# A minibinder against a DUF4440 domain-containing protein

Target sequence: MTSNGRASGIRRGYRRAVWCRMGSMDELKDALLALETAGWDALKEGTGRRFYAQVLTDDAVMLLPQVGLLTHDKALDGMDGQPWSWFQIRNPQALALGDDAAVLTYRVQARRDFQPEYQALIASTYVRRDGEWRLALHQQTPM

Starting binder: MPPFDEADYARRFSEIVSRLDREDAAIEMNKLAFEISAGLTEDEAERLYAIAARVWEEHFGGDATFSFGTLI

Every structure and binding outcome here is a computed prediction, not a measurement.

## The binder's helices and C-terminal loop

I27V+G69H is predicted to bind more weakly than the starting design. On the binder's helix 2, the shorter V27 still touches target D77 and G78 but no longer reaches K74. In its terminal loop, G69 makes little contact, whereas H69 lies against target W84 and Y118 and hydrogen-bonds to R112 through its backbone. Either substitution could be responsible, and the start remains the working design.

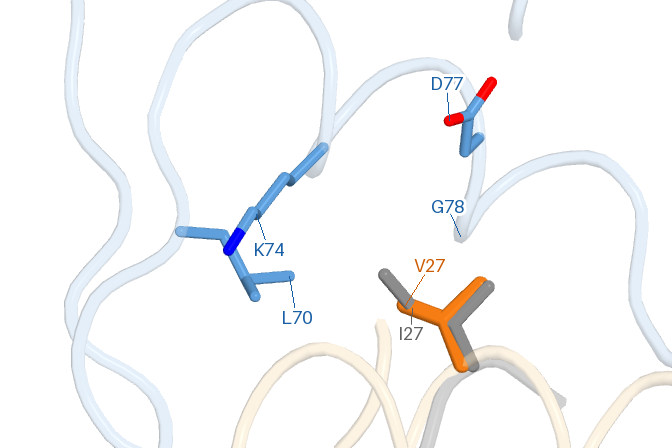
I27V near target L70, K74, D77 and G78, with the old side chain gray, the new one orange and target residues blue. These views use one predicted model apiece and draw its polar contacts as dashes; the discussion ignores those that don't recur across predictions.

E23V+F34L+Y49I+G69M scores far below the working design. No reliable bound pose emerges, so there are no new contacts to read. Among the original residues, binder E23 touches target L70, F34 covers G81 through P83, and Y49 meets Q82, F114 and Q115. Disturbing these separate patches together may be too much.

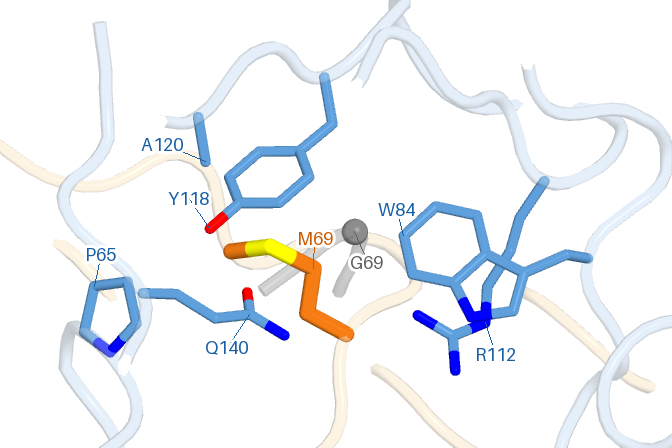
G69M, laid onto the earlier design's pose, near target W84, R112 and Y118.

With K31R+A64L, predicted binding is essentially unchanged. Binder R31 keeps the positive charge but loses the lysine's steady contact with target D80, while L64 in the loop settles against target Q66. The effects may be small or may cancel, and neither substitution is kept.

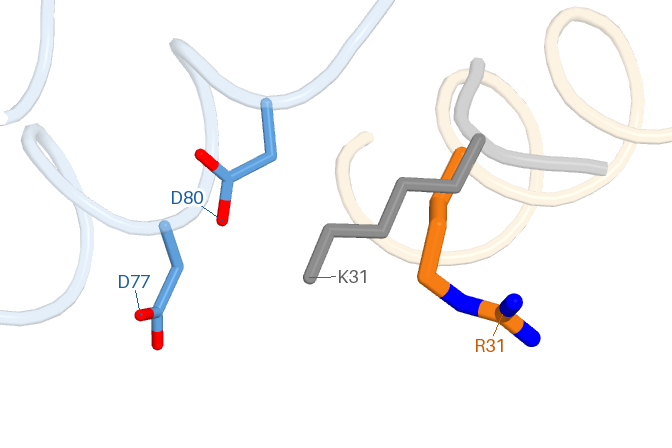
K31R beside target D77 and D80.

R22M+Y49H is a much poorer predicted binder. Binder M22 still touches target V67, but its side chain cannot donate arginine's hydrogen bond to the Q66 backbone. On helix 3, the smaller H49 retains target Q115 while losing F114 and the hydrogen bond to Q82. Both losses are plausible causes.

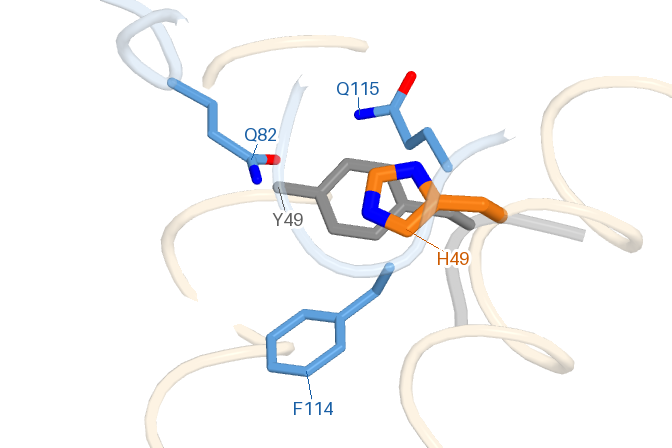
Y49H beside target Q82, F114 and Q115.

F34S+F68E is computed to be strongly unfavorable. Of the target's G81–P83 stretch, the small binder S34 reaches only Q82. E68 touches target Y118, but the backbone hydrogen bonds from F68 to target R112 and Q115 disappear. Gains elsewhere, including binder S67 against target Q115, apparently cannot compensate.

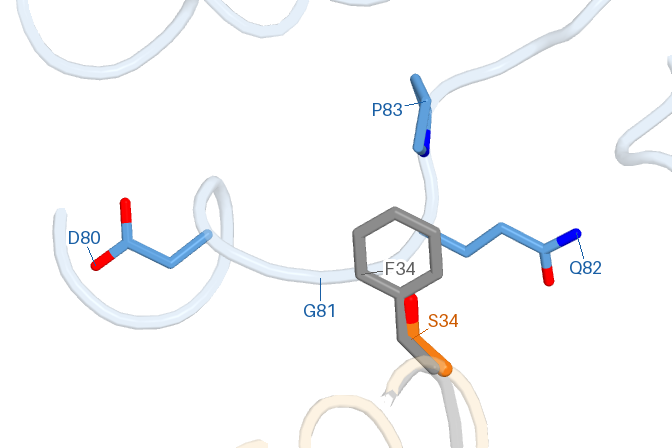
F34S beside target D80 through P83.

T70S scores about level with the working design. Binder T70 rests against target P65 and Y118 and hydrogen-bonds to the P65 backbone; serine, a methyl group smaller, only grazes W84, R112 and Q140. Binder F68 also loses its bond to target R112. The contacts do not explain why this costs so little, and threonine stays.

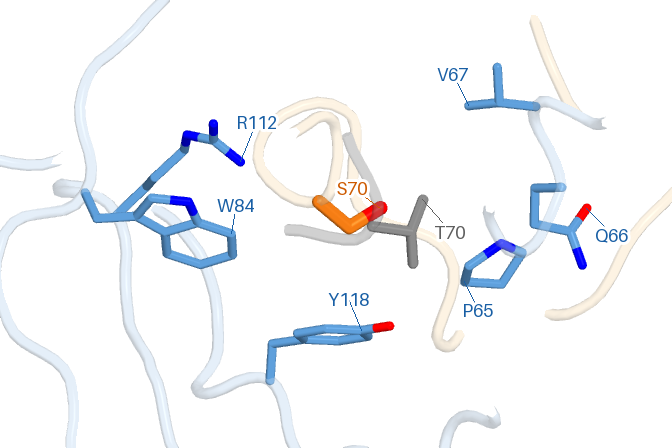
T70S among target P65, W84, R112 and Y118.

F34M is predicted to bind more weakly. The flexible methionine touches target D80 and G81, giving up the ring's contacts with Q82 and P83, and binder F68 again loses its bond to target R112. Hydrophobic character alone therefore seems insufficient at position 34.

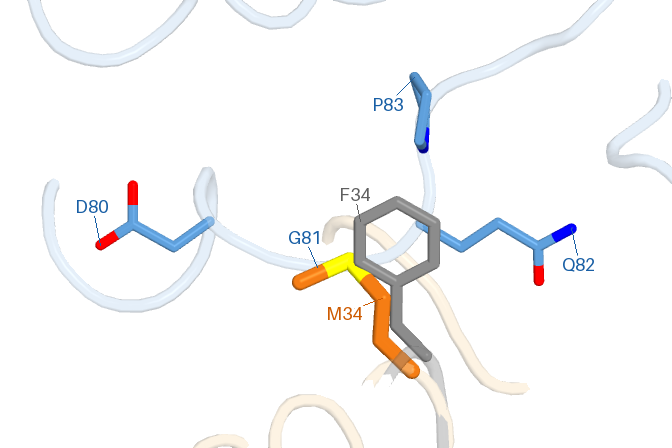
F34M beside target D80 through P83.

E23W also scores below the working design. Binder E23 touches only target L70, whereas tryptophan spreads across L64, V67, L70, K74 and G78 and hydrogen-bonds to the K74 backbone. Binder A26, however, loses target V67. The bulky ring may disturb how helix 2 sits, so extra contact need not be a gain.

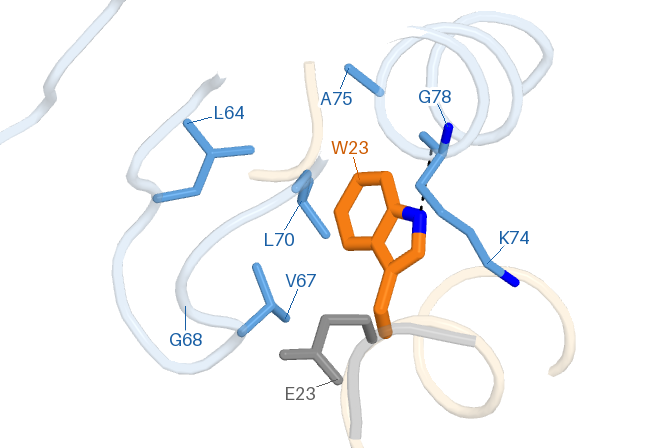
E23W among target L64, V67, L70, K74 and G78.

## The loop and its neighbors around target Q82 and R112

F68Y leaves predicted binding about the same. Binder F68 bonds to target R112 and Q115 through its backbone, while Y68 merely brushes Q115. The added hydroxyl brings no evident benefit, and those bonds appear dispensable here. The working design is still the starting sequence.

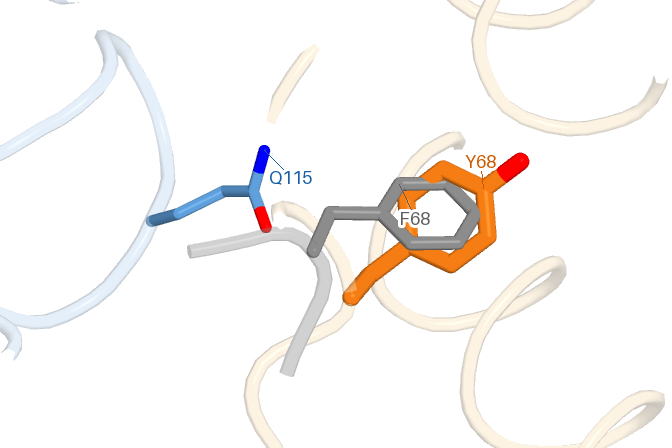
F68Y beside target Q115.

F66H+T70S is predicted to bind more tightly and becomes the working design. The binder's loop rearranges: F66 lies against target Q66, but H66 moves to P116 and Y118, its backbone bonding to R112. Binder S70 leaves target P65 and uses its backbone to hydrogen-bond with R112 and the Q82 backbone. Binder T65 gains target P116, although Y49 loses F114. Since T70S alone is neutral, the histidine probably matters, either by itself or in partnership with serine.

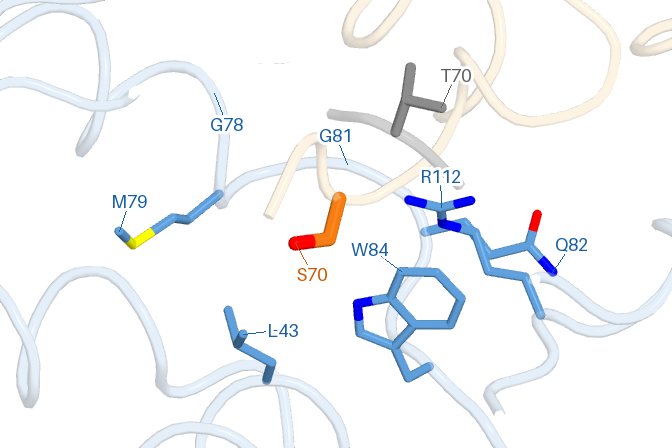
T70S, with the old binder laid onto the new pose, near target G81, Q82, W84 and R112.

F34L+S70R is computed to be unfavorable. Binder L34 holds only target G81, losing Q82 and P83. The long R70 hydrogen-bonds to the target backbone at L43, M79, G81 and Q82, but brings its positive charge close to target R112. Binder Y49 also loses its bond to target Q82. Repulsion, lost packing or both could outweigh the new bonds.

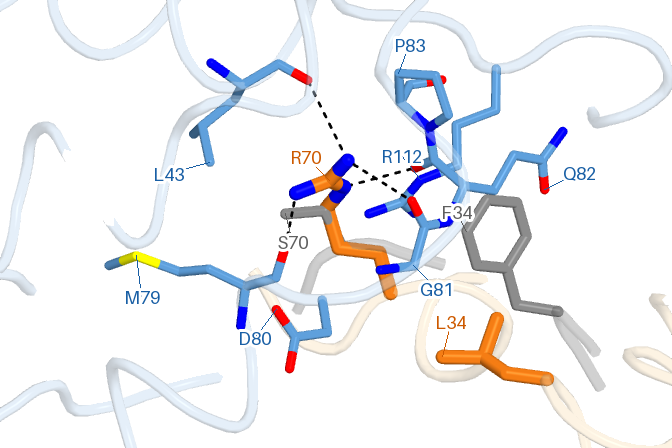
S70R and F34L near target L43, M79, G81, Q82, P83 and R112.

S67V improves predicted binding and is carried forward. Binder S67 hardly reaches target P65 and Q66, while valine sits against Q66. Binder D63 gains a backbone hydrogen bond to that same glutamine, and Y49 regains target F114, though F34 loses P83 and E42 loses F114. The branched side chain may both add packing and restrict the loop's motion.

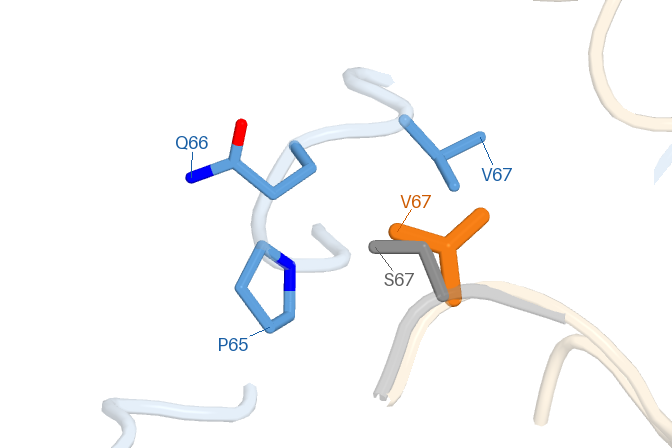
S67V beside target P65, Q66 and V67.

## Helix 2 and the tip of the loop

N30S+F34K+S37E+I72P is a better predicted binder and becomes the working design. Binder S30 gives up asparagine's hydrogen bond to the target D80 backbone, but K34 now makes one, while keeping the phenylalanine's contacts with G81 and Q82. Lysine suits such a site, having a hydrocarbon stem and a hydrogen-bond donor at its tip. Where S37 scarcely reaches target Q82, E37 hydrogen-bonds to it and touches F114. At the binder's terminus, P72 loses target L64 but retains L43, M62, M79 and a backbone bond to Q140. No single substitution can be credited.

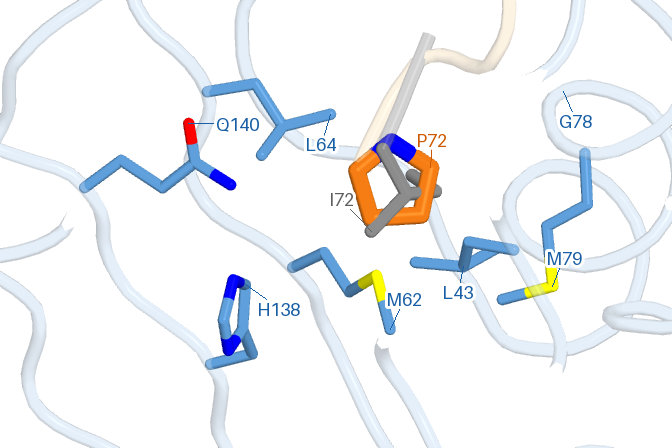
I72P among target L43, M62, L64, M79 and Q140.

E37I scores about the same as the working design and is not kept. Isoleucine cannot form glutamate's hydrogen bond to target Q82, yet lies against both Q82 and F114. Binder Y49 trades target Q82 for F114, and the P72 backbone switches its bond from target Q140 to W84. Reaching this patch may matter more than polarity.

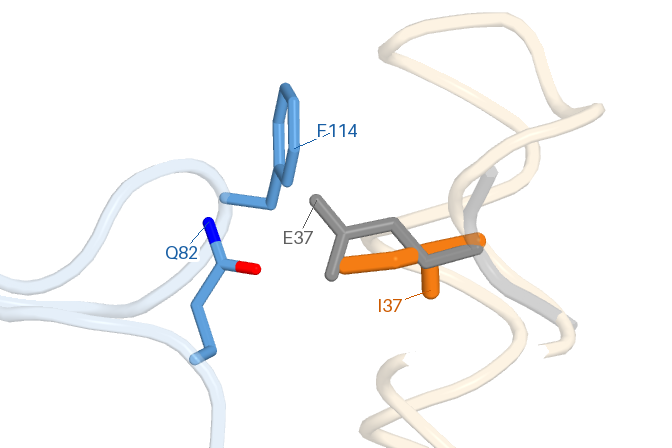
E37I beside target Q82 and F114.

G69K sharply reduces predicted binding. Binder G69 lightly touches target G78, G81, Q82 and R112, whereas K69 lies against P116 and Y118, with a backbone bond to R112. Binder T65 loses target P116, D63 loses Q66 and Y49 loses Q82, suggesting a displaced loop. Glycine permits tight spacing and unusual backbone angles, which could also explain the histidine and methionine designs, although those carry other substitutions.

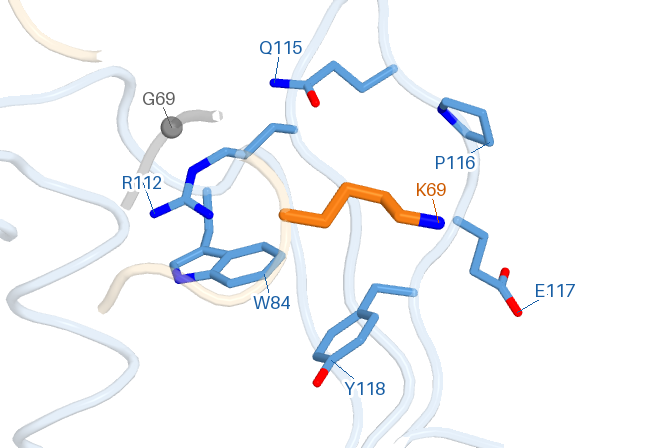
G69K, with the old binder laid onto the new pose, near target R112, P116 and Y118.

A26R is predicted to bind much more weakly. Arginine keeps alanine's contact with target V67 and adds a hydrogen bond to the G78 backbone, but its charge approaches target R112. Meanwhile binder L71 loses target V67, and P72 loses M62 and M79. Repulsion and crowding of the loop's tip are both likely contributors.

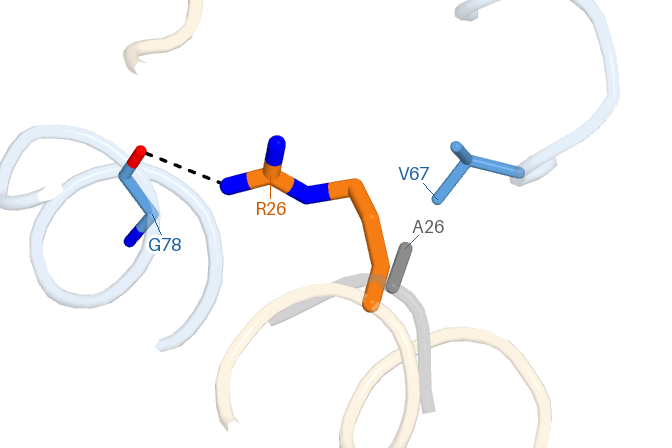
A26R beside target V67 and G78.

## The whole interface

The best design carries N30S+F34K+S37E+F66H+S67V+T70S+I72P. It scores far above the start, with a confidently predicted interface.

Final binder: MPPFDEADYARRFSEIVSRLDREDAAIEMSKLAKEIEAGLTEDEAERLYAIAARVWEEHFGGDATHVFGSLP

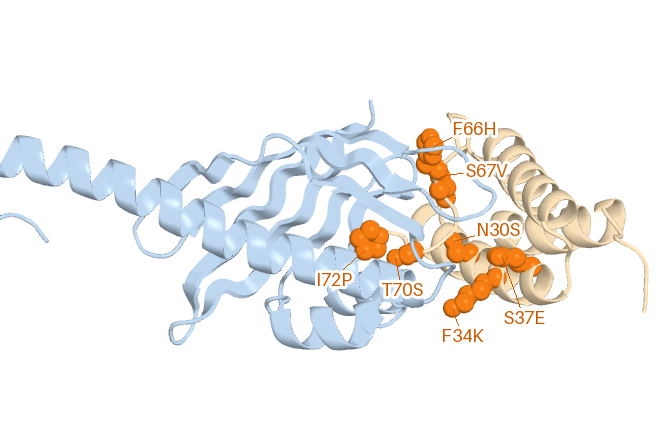
The final complex, with the target pale blue, the binder pale orange and side chains that differ from the start as orange spheres.

The predictions favor a binder whose helices flank a closely fitted terminal loop. On helix 2, R22 bonds to the target Q66 backbone, D24 forms a salt bridge with target K74, and I27 lies against K74 and D77. Position 26 is best left small. Position 34 appears to need coverage of target G81 and Q82, from phenylalanine or, alongside other substitutions, lysine. Position 37 accepts glutamate or isoleucine. On helix 3, E42, A45 and E46 meet target F114, and Y49 meets Q82 and Q115; that tyrosine is worth keeping, though it is never replaced alone.

In the binder's loop, the predictions favor H66 paired with S70, valine at 67 and glycine at 69, with the backbone supplying hydrogen bonds to target Q82 and R112. Position 68 tolerates either phenylalanine or tyrosine. Nonpolar L71 rests on target V67 and L70, and P72 on target L43, M62 and M79. The features to avoid are tryptophan at binder position 23, a larger residue at 69, and arginine at 26 or probably 70, where its charge comes close to target R112.